Antibody Fv design against a putative Se/S carrier protein-like domain

The target is a putative Se/S carrier protein-like domain-containing protein from Eubacteriales, and the sequence used may be just one domain of it. The site is a mostly helical surface with adjoining loops, displaying aromatic, charged and polar side chains. Every structure and outcome here is a computed prediction, and none rests on a binding measurement.

Target sequence: MTQHYLALSSITYAYKAKSYLFQRGIESNVVKTPKKLSSSGGCGYSLKVSEDPDYVANLLRSSGFEVVSIL

Starting Fv: VH: EVKLEESGGGLVQPGGSMKLSCVASGFTSSFYLINWVRQSPEKGLEWVAEIIEEGDIIVTYYAESVKGRFTISSDKSKRSVYLQMNNLRAEDTGIYFCSLLGRYSEYWGQGTLVTVSS VL: QAVVTQESALTTSPGETVTLTCRSSTGAITEGDVVNWVQEKPDHLFTGLIGGNLRRFPGVPARFSGSLIGDKAALTITGAQTDDEAIYFCALYVGFYTVFGGGTKLTVL

Modelled complex:
């Protein structure tokens, strides 16, 4: 499966977003942002997801999470 | 198979301190989402604090009404989550539950009573 | 801060279908929101029924279902039983907070 990275504003925020997605039945992992992608903004941590990144970002934003970028 | 058991409640005077414990057994995930929730006749169910734990990473969140006074923590070796409560107020009186959101259910303990009264 | 509102009490009969609702003061509850349903029986025995994806937790009787109806979340009991008499809470995940409704006392006569 293709993996996608969503940059968030902090590690604390990333884990809260993971808990939200978990409750929605969406798998995710908090990972260090891959070095080749780290210049895109956000913290040094990202959510790694296999679902459509635009869909996941829209869900997060609709629930008050700031998704800095889709990497 | 998952069991949660709270302890540590009792009677305490306003301004006092108390530490609650929640022992979790039968749970085998590396990712934990555990909450403290309290129940009172006046306010019903009220979320208090959350601990998210994965590996060595621990992240905590607090309701505004308890922030700065309560601290949630864990001891993985004892399969325990704690709620340290300082500067207690009468409005903190209630039955305190820990709950755990797992893959297959949301588990709740039986609660421990905290009474803050002169 | 959001206020979550539920019916204070409902009465039904064995075999009937009853629907409990959960409304947010901040606007319509949509499929992007997280709403959990829990049952409280005496003495403070809490059981999770419906998760944030509107799915029944495994082991929960099939007569319980979660849905969205209009701008509210709903818990439906299809074919209520006498041991379904309980208090039912919804919990809405709002930003970094969980907000519980006041609970609905369901009487089954």
């Amino acid at each position: 499966m293709t993996q996608h990275y969503l940059a968030l504003s902090s590690i604390t925020y990333a884990y809260k977003a993971k808990s939200y997605l978990f409750q929605r039945g969406i798998e995710s992992n908090v990972v260090k942002t891959p070095k080749k992608l780290s210049s895109s903004g956000g913290c040094g941590y990202s959510l790694k997801v296999s679902e459509d990144p635009d869909y996941v970002a829209n869900l997060l934003r609709s629930s008050g999470f700031e998704v800095v970028s889709i990497l | 198979e998952v069991k949660l058991e709270e302890s540590g409640g009792g009677l305490v005077q306003p301004g006092g301190s108390m530490k609650l414990s929640c022992v979790a057994s039968g749970f085998t995930s590396s990712f934990y989402l555990i909450n403290w929730v309290r129940q009172s006749p006046e306010k019903g169910l009220e979320w208090v604090a959350e601990i998210i734990e994965e590996g060595d990473i621990i992240v905590t969140y607090y309701a505004e009404s308890v922030k700065g006074r309560f601290t949630i923590s864990s001891d993985k070796s004892k399969r325990s989550v704690y709620l340290q409560m300082n500067n207690l107020r009468a409005e903190d009186t209630g039955i305190y539950f820990c709950s755990l959101l797992g893959r297959y259910s949301e588990y709740w303990g039986q609660g421990t009573l905290v009474t803050v009264s002169s | 801060q959001a206020v979550v509102t539920q019916e204070s009490a409902l009465t039904t009969s064995p075999g009937e279908t009853v629907t409990l609702t959960c409304r947010s003061s901040t606007g319509a509850i949509t499929e992007g929101d997280v709403v959990n349903w829990v049952q409280e029986k005496p003495d403070h025995l809490f059981t999770g029924l419906i998760g944030g994806n509107l799915r029944r937790f495994p082991g929960v009787p099939a007569r319980f279902s979660g849905s969205l109806i209009g701008d509210k979340a709903a818990l439906t009991i299809t074919g209520a039983q006498t041991d379904d008499e309980a208090i039912y809470f919804c919990a809405l995940y709002v930003g970094f907070y969980t907000v519980f409704g006041g609970g609905t006392k369901l009487t089954v006569l």

Numbering runs sequentially along each chain rather than following an antibody scheme. Heavy and light denote the binder's chains. Each variant is built on and compared with the parent, the best design up to that point.

At the start, the heavy chain's CDR-H2 loop gathers around target Tyr15, with heavy Glu50 and Glu54 forming salt bridges to target Lys16 and Lys18. On the light chain, CDR-L1 lies against target Tyr20, Gln23 and Arg24, while CDR-L3 reaches target Tyr13 and Phe65.

Variant 1 combines heavy p.Leu33Ile and p.Glu54Leu and ranks far worse. In the parent, heavy Leu33 rests on target Ser19, and heavy Glu54 pairs with target Lys18 and hydrogen-bonds to target Tyr15. Leucine can make neither polar interaction, a possible cause, but the variant yields no reliable model of the complex to inspect.

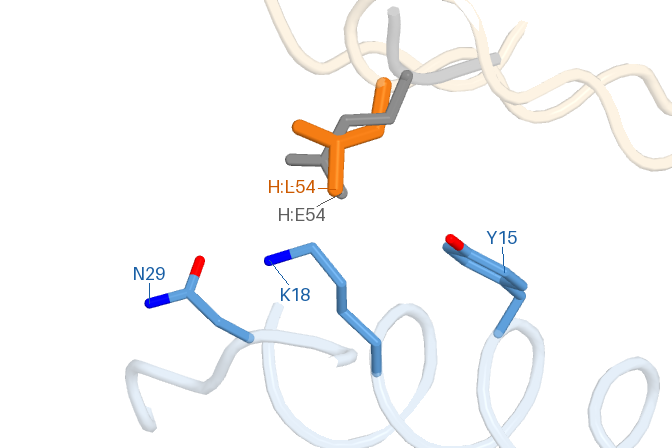
Heavy p.Glu54Leu beside target Tyr15, Lys18 and Asn29, with the old side chain gray, the new one orange and target residues blue. Dashes in these pictures mark polar contacts in a single prediction; a bond that most other predictions lack is treated as absent in the text.

Variant 2, with heavy p.Glu54Leu and p.Ile57Val, also ranks far worse and cannot be placed on the target with confidence. Valine shortens the side chain covering target Ile11 and Tyr15. Suspicion falls on the shared loss of the acid at heavy 54, although neither variant tests it alone.

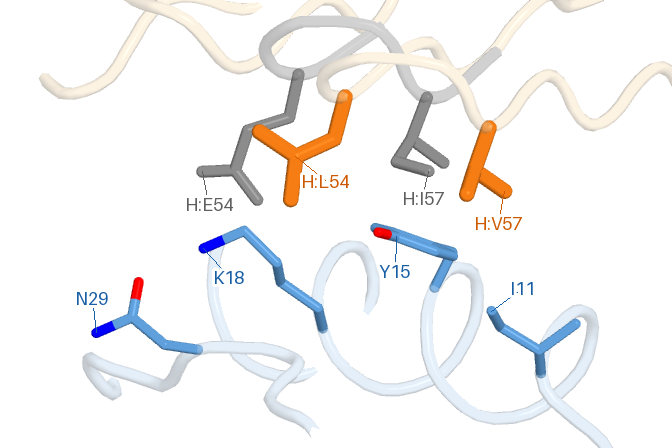
Heavy p.Glu54Leu and p.Ile57Val with target Ile11, Tyr15, Lys18 and Asn29.

Light p.Glu31Lys and p.Asn53Ser give variant 3, which is predicted to bind more weakly. Light 31 keeps its backbone hydrogen bond to target Arg24, but now brings a positive charge near that arginine, which may be unfavorable. Light Ser53 loses the asparagine's backbone bond to target Gln23 and its packing on Arg24.

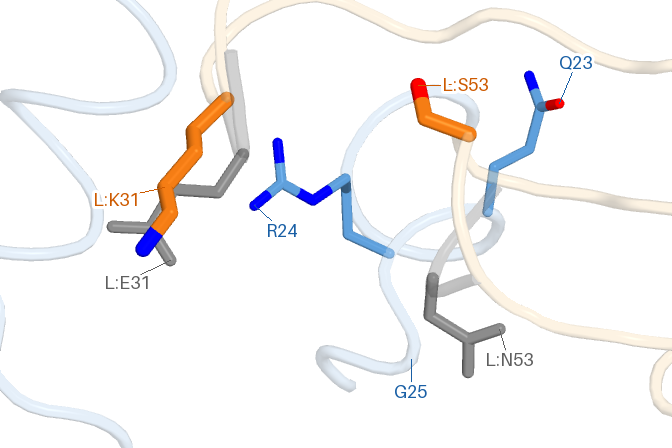
Light p.Glu31Lys and p.Asn53Ser near target Gln23, Arg24 and Gly25.

Variant 4 carries light p.Glu31Asp, p.Gly95Leu and p.Phe96Trp, and is predicted to bind more tightly. Light Gly95 only grazes the target, whereas leucine lies against target Tyr13 and Phe65. Light Trp96 keeps the contact with target Tyr13 but gives up those with Lys16 and Phe65, and light Asp31 retains the backbone bond to target Arg24. Covering the aromatic patch with leucine plausibly helps, though the edits are not separated. This variant becomes the parent.

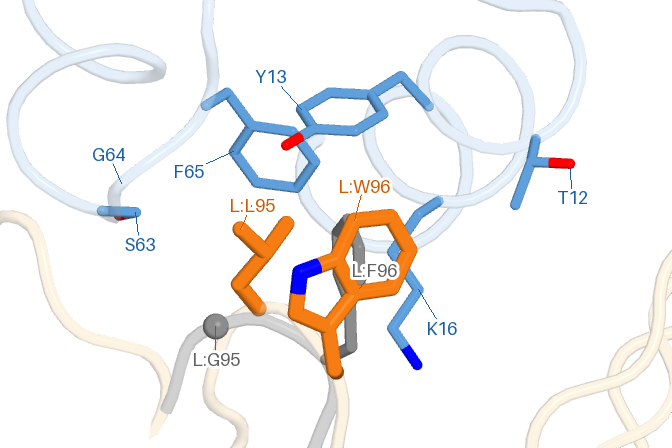
Light p.Phe96Trp and p.Gly95Leu among target Thr12, Tyr13, Lys16, Ser63, Gly64 and Phe65.

In variant 5, heavy p.Val59Arg and light p.Gly32Ser are predicted to destabilize the complex. The arginine keeps valine's packing on target Thr12 and Tyr15 and adds a hydrogen bond to Thr12, but nearby heavy Glu54 loses hold of target Tyr15. Light Gly32 bonds through its backbone to target Tyr20, Arg24 and Ser63; serine drops the Arg24 bond. The new polar contact seems not to offset these disturbances.

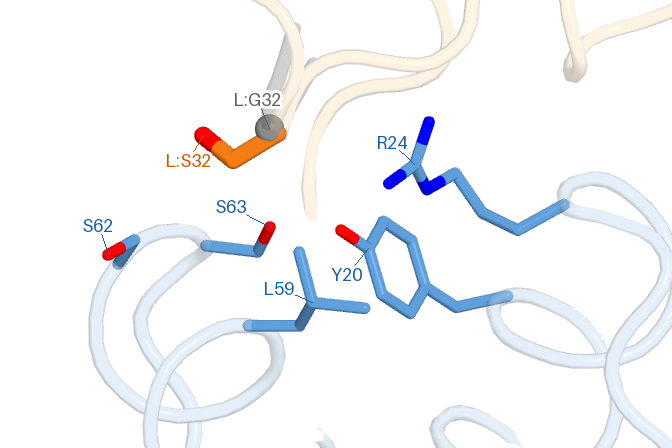
Light p.Gly32Ser with target Tyr20, Arg24, Leu59, Ser62 and Ser63.

With light p.Arg55Asn and p.Tyr93Asn, variant 6 ranks about level with the parent, which is retained. Light 55 has no lasting target contact either way. Light Tyr93 hydrogen-bonds to target Lys16 and Ser19 and touches Tyr20 and Gln23, while asparagine just bonds to Gln23. The tyrosine apparently contributes less than its contacts suggest.

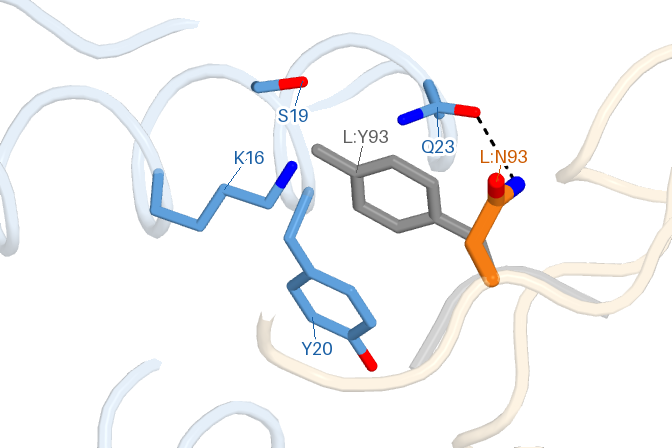
Light p.Tyr93Asn facing target Lys16, Ser19, Tyr20 and Gln23.

Variant 7 pairs heavy p.Ile52Asn with p.Ile57Tyr and ranks worse. Both isoleucines lie against target Tyr15. The asparagine instead hydrogen-bonds to that residue's backbone and to target Ser19, and the tyrosine extends to target Ile11 and Tyr45. Heavy Glu54 loses its bond to target Tyr15. The added reach may be worth less than a compact hydrophobic setting for that ring.

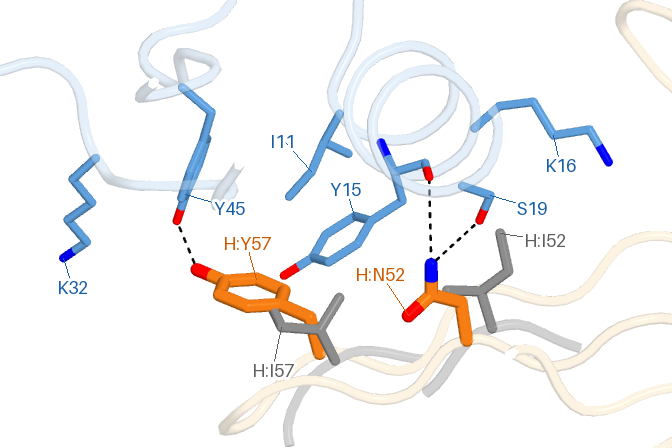
Heavy p.Ile57Tyr and p.Ile52Asn with target Ile11, Tyr15, Lys16, Ser19, Lys32 and Tyr45.

Heavy p.Val59Leu with light p.Gly32Tyr and p.Leu95Asp, variant 8, is predicted to bind much more weakly. Light Tyr32 reaches target Leu59 and Ser62 but keeps only the backbone bond to target Tyr20. Light Asp95 leaves target Tyr13 and Phe65, a greasy surface poorly suited to a carboxylate. Heavy Leu59 stays on target Tyr15 but loses Thr12. Any of these could contribute.

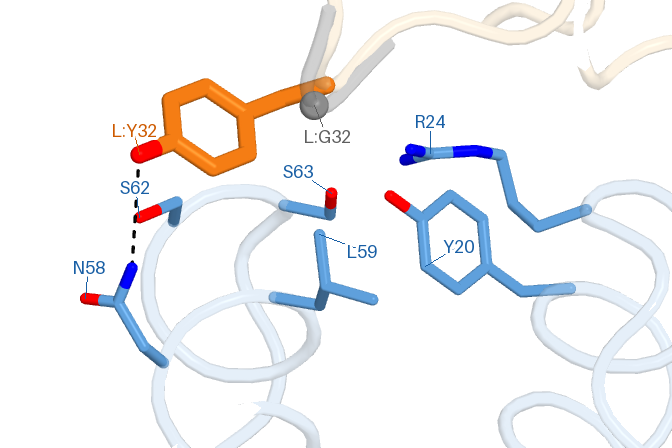
Light p.Gly32Tyr against target Tyr20, Arg24, Asn58, Leu59, Ser62 and Ser63.

Variant 9 introduces heavy p.Ile57Phe with light p.Gly32Tyr and p.Leu95Tyr, and ranks far worse. Heavy Phe57 adds contact with target Ile11, while heavy Glu54 loses its bond to target Tyr15. Light Tyr32 touches target Leu59 but loses the Ser63 bond, and light Tyr95 trades target Tyr13 for Lys16. The bulky rings may push the loops out of their fit.

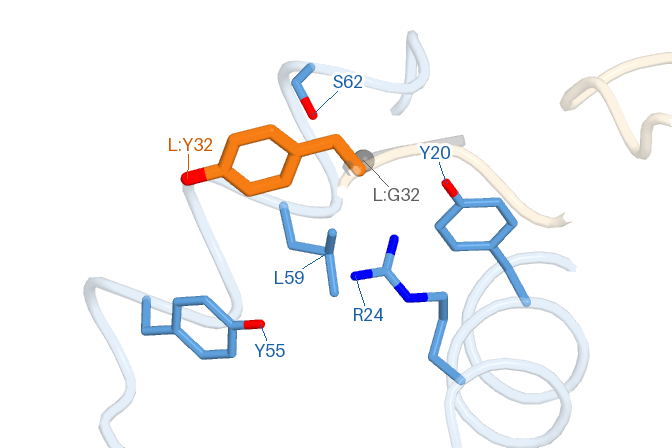
Light p.Gly32Tyr near target Tyr20, Arg24, Tyr55, Leu59 and Ser62.

In variant 10, heavy p.Leu33Tyr and p.Val59Tyr with light p.Gly32Trp are predicted to destabilize the complex severely. No dependable pose emerges. Large aromatics replace smaller residues lying against target Ser19, Tyr15 and Tyr20 respectively, so crowding is a reasonable guess.

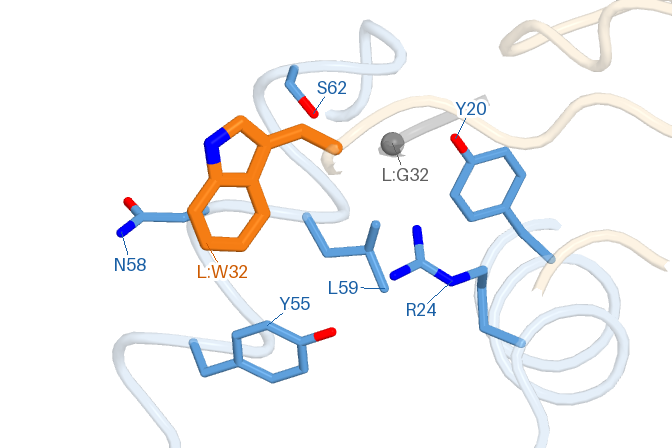
Light p.Gly32Trp with target Tyr20, Arg24, Tyr55, Asn58, Leu59 and Ser62.

Light p.Gly32Ala and p.Asn53Thr leave variant 11 ranking essentially unchanged, and the parent stays. The alanine keeps the backbone bond to target Tyr20, loses those to Arg24 and Ser63, and touches Ser62. The threonine loses contact with target Gln23 and Arg24. A methyl group therefore seems to fit at light 32, and the lost contacts look dispensable, which makes them doubtful explanations for variants 3 and 5.

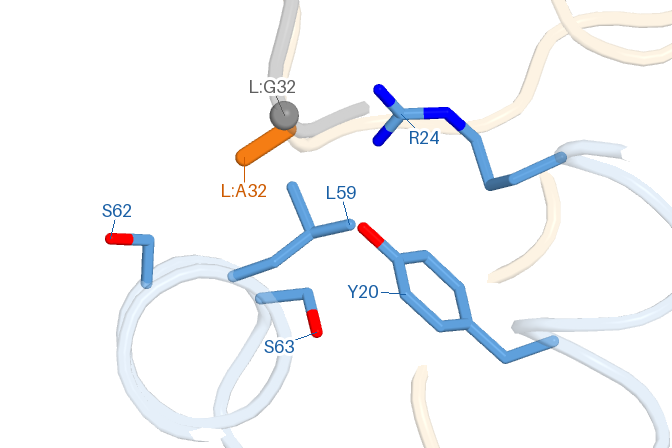
Light p.Gly32Ala beside target Tyr20, Arg24, Leu59, Ser62 and Ser63.

Variant 12 combines heavy p.Leu33Ile and p.Glu54Asp and is predicted to stabilize the complex. The isoleucine adds packing on target Phe22 to the contact with Ser19. The shorter acid preserves both the salt bridge to target Lys18 and the hydrogen bond to Tyr15. Variant 1 has the same isoleucine, so the contrast suggests that the acid at heavy 54 matters. Both edits pass into the parent.

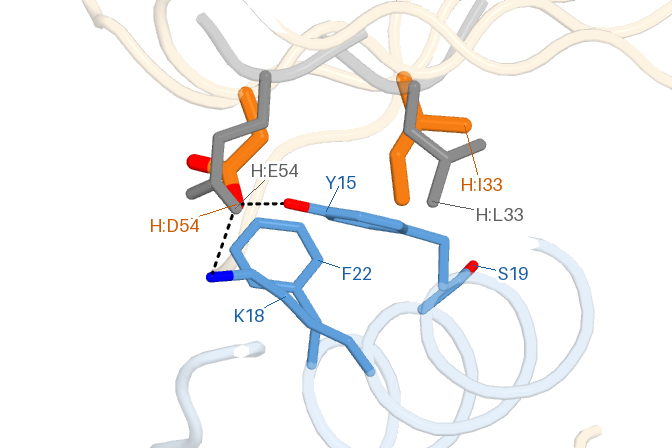
Heavy p.Glu54Asp and p.Leu33Ile with target Tyr15, Lys18, Ser19 and Phe22.

Variant 13, carrying heavy p.Ile57Leu and light p.Tyr93Trp, is predicted to bind more weakly. Leucine touches target Tyr15 just as isoleucine does. Light Tyr93, which in this parent rests on target Gln23, gives way to an indole against target Lys16, Tyr20 and Phe65. The contacts do not explain the decline.

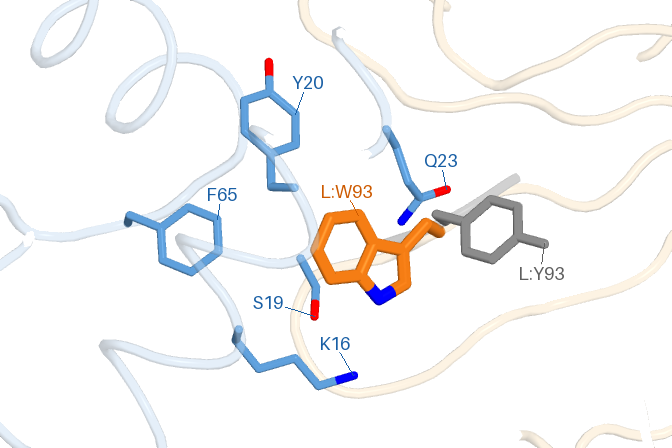
Light p.Tyr93Trp among target Lys16, Ser19, Tyr20, Gln23 and Phe65.

Heavy p.Glu50Val and light p.Leu95Asp make variant 14 rank far worse. Valine removes the heavy chain's salt bridge to target Lys16. Light Asp95 forms its own bridge to that lysine but abandons target Tyr13 and Phe65, and heavy Tyr61 loses its grip on target Thr12 and Lys16. The relocated charge pair appears a poor substitute for the original pair plus hydrophobic cover.

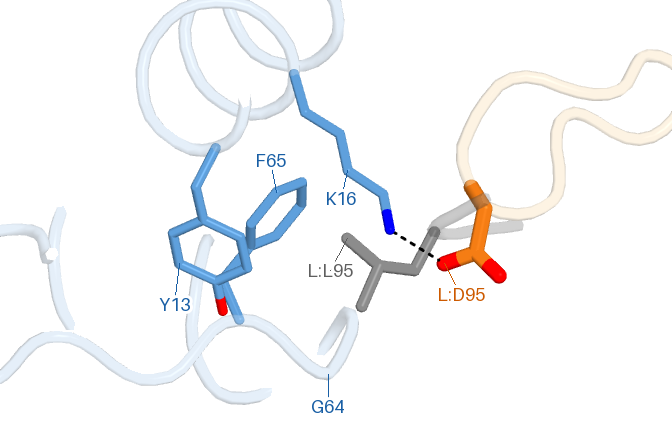
Light p.Leu95Asp near target Tyr13, Lys16, Gly64 and Phe65.

Variant 15 has light p.Val34Ile and p.Asn53Gln and ranks better. The isoleucine meets the same target residues as valine, Tyr20, Gln23 and Arg24, and its extra carbon may fill the space more fully. The glutamine keeps packing on target Arg24 without asparagine's hydrogen bond to its backbone. The contacts change too little to say which edit helps. This variant takes over as parent.

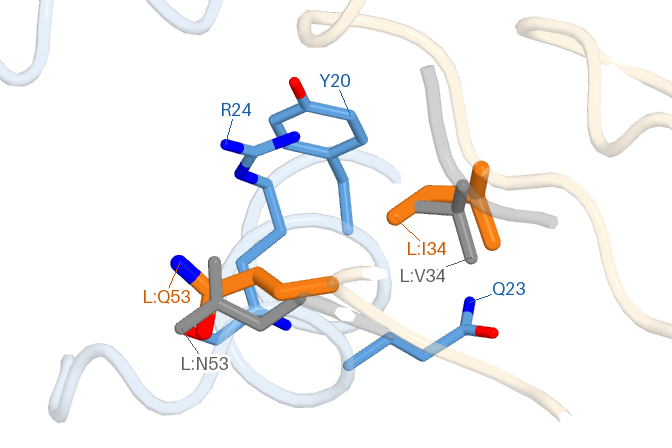
Light p.Val34Ile and p.Asn53Gln against target Tyr20, Gln23 and Arg24.

With heavy p.Phe31Glu and p.Asp54Ala, variant 16 is predicted to bind far more weakly. Heavy Phe31 spans target Tyr15, Lys18 and Phe22. Glutamate there pairs with target Lys18 but loses Tyr15 and sits near the like-charged target Glu27. Heavy Ala54 still touches target Tyr15 but forfeits the hydrogen bond and salt bridge. Moving the acid to heavy 31 does not appear to make up for its loss at 54.

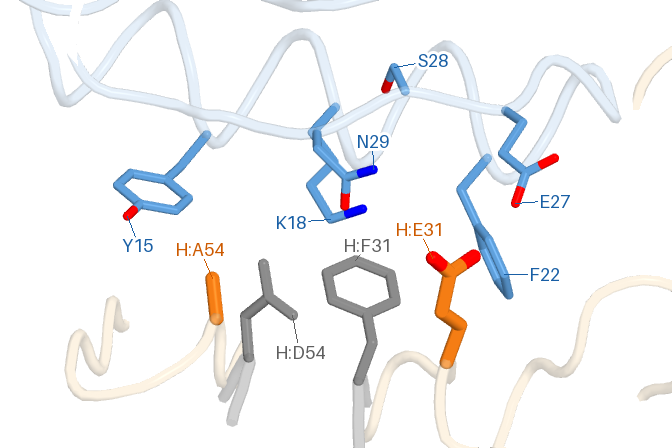
Heavy p.Phe31Glu and p.Asp54Ala with target Tyr15, Lys18, Phe22, Glu27, Ser28 and Asn29.

Variant 17, heavy p.Phe31Met with p.Leu101Val, ranks worse. Methionine keeps target Lys18 and Phe22 but exchanges Tyr15 for Ser19, while valine retains leucine's contact with target Gln23. Heavy Ile52 also loses its packing on target Tyr15, and heavy Asp54 its hydrogen bond to it. The phenyl ring may help organize this cluster.

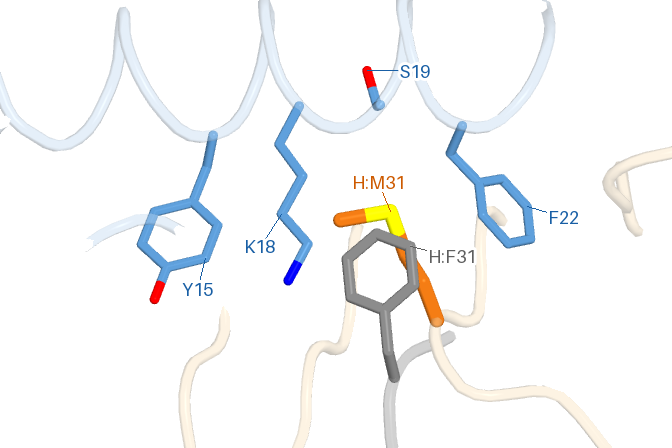
Heavy p.Phe31Met beside target Tyr15, Lys18, Ser19 and Phe22.

The best design overall is variant 15, which ranks far better than the start and has a confidently modelled interface. It carries heavy p.Leu33Ile and p.Glu54Asp, with light p.Glu31Asp, p.Val34Ile, p.Asn53Gln, p.Gly95Leu and p.Phe96Trp.

Final Fv: VH: EVKLEESGGGLVQPGGSMKLSCVASGFTSSFYIINWVRQSPEKGLEWVAEIIEDGDIIVTYYAESVKGRFTISSDKSKRSVYLQMNNLRAEDTGIYFCSLLGRYSEYWGQGTLVTVSS VL: QAVVTQESALTTSPGETVTLTCRSSTGAITDGDIVNWVQEKPDHLFTGLIGGQLRRFPGVPARFSGSLIGDKAALTITGAQTDDEAIYFCALYVLWYTVFGGGTKLTVL

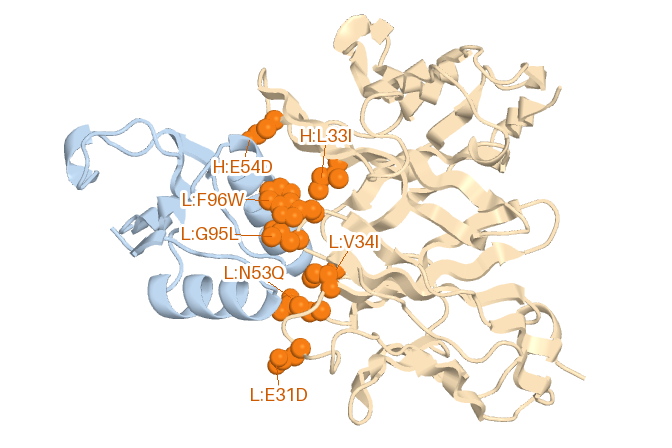
The whole final complex, with the target pale blue, the binder pale orange and side chains that differ from the start as orange spheres.

Because the edits come in groups, the preferences at individual positions are inferred. On the heavy chain, the predictions favor acids at 50 and 54 for target Lys16 and Lys18, with the acid at 54 also bonding to target Tyr15. They favor surrounding that tyrosine with heavy Phe31 and the compact, branched Ile52, Ile57 and Val59, and placing heavy Ile33 against target Ser19 and Phe22. Heavy Tyr61 on target Thr12 and the bridge from heavy Arg103 to target Glu27 complete this side, though neither is varied.

On the light chain, the predictions favor Leu95 and Trp96 over the patch formed by target Tyr13 and Phe65, and Ile34 against target Tyr20, Gln23 and Arg24. Beside target Arg24 they favor an acid at light 31, with glutamine at light 53. Light 32 appears to need glycine or alanine, while light 93 tolerates a smaller polar residue. The predictions argue against removing either heavy-chain acid, putting an acid at heavy 31 or light 95, and placing aromatic rings at light 32 or heavy 57, even where the change creates new contacts.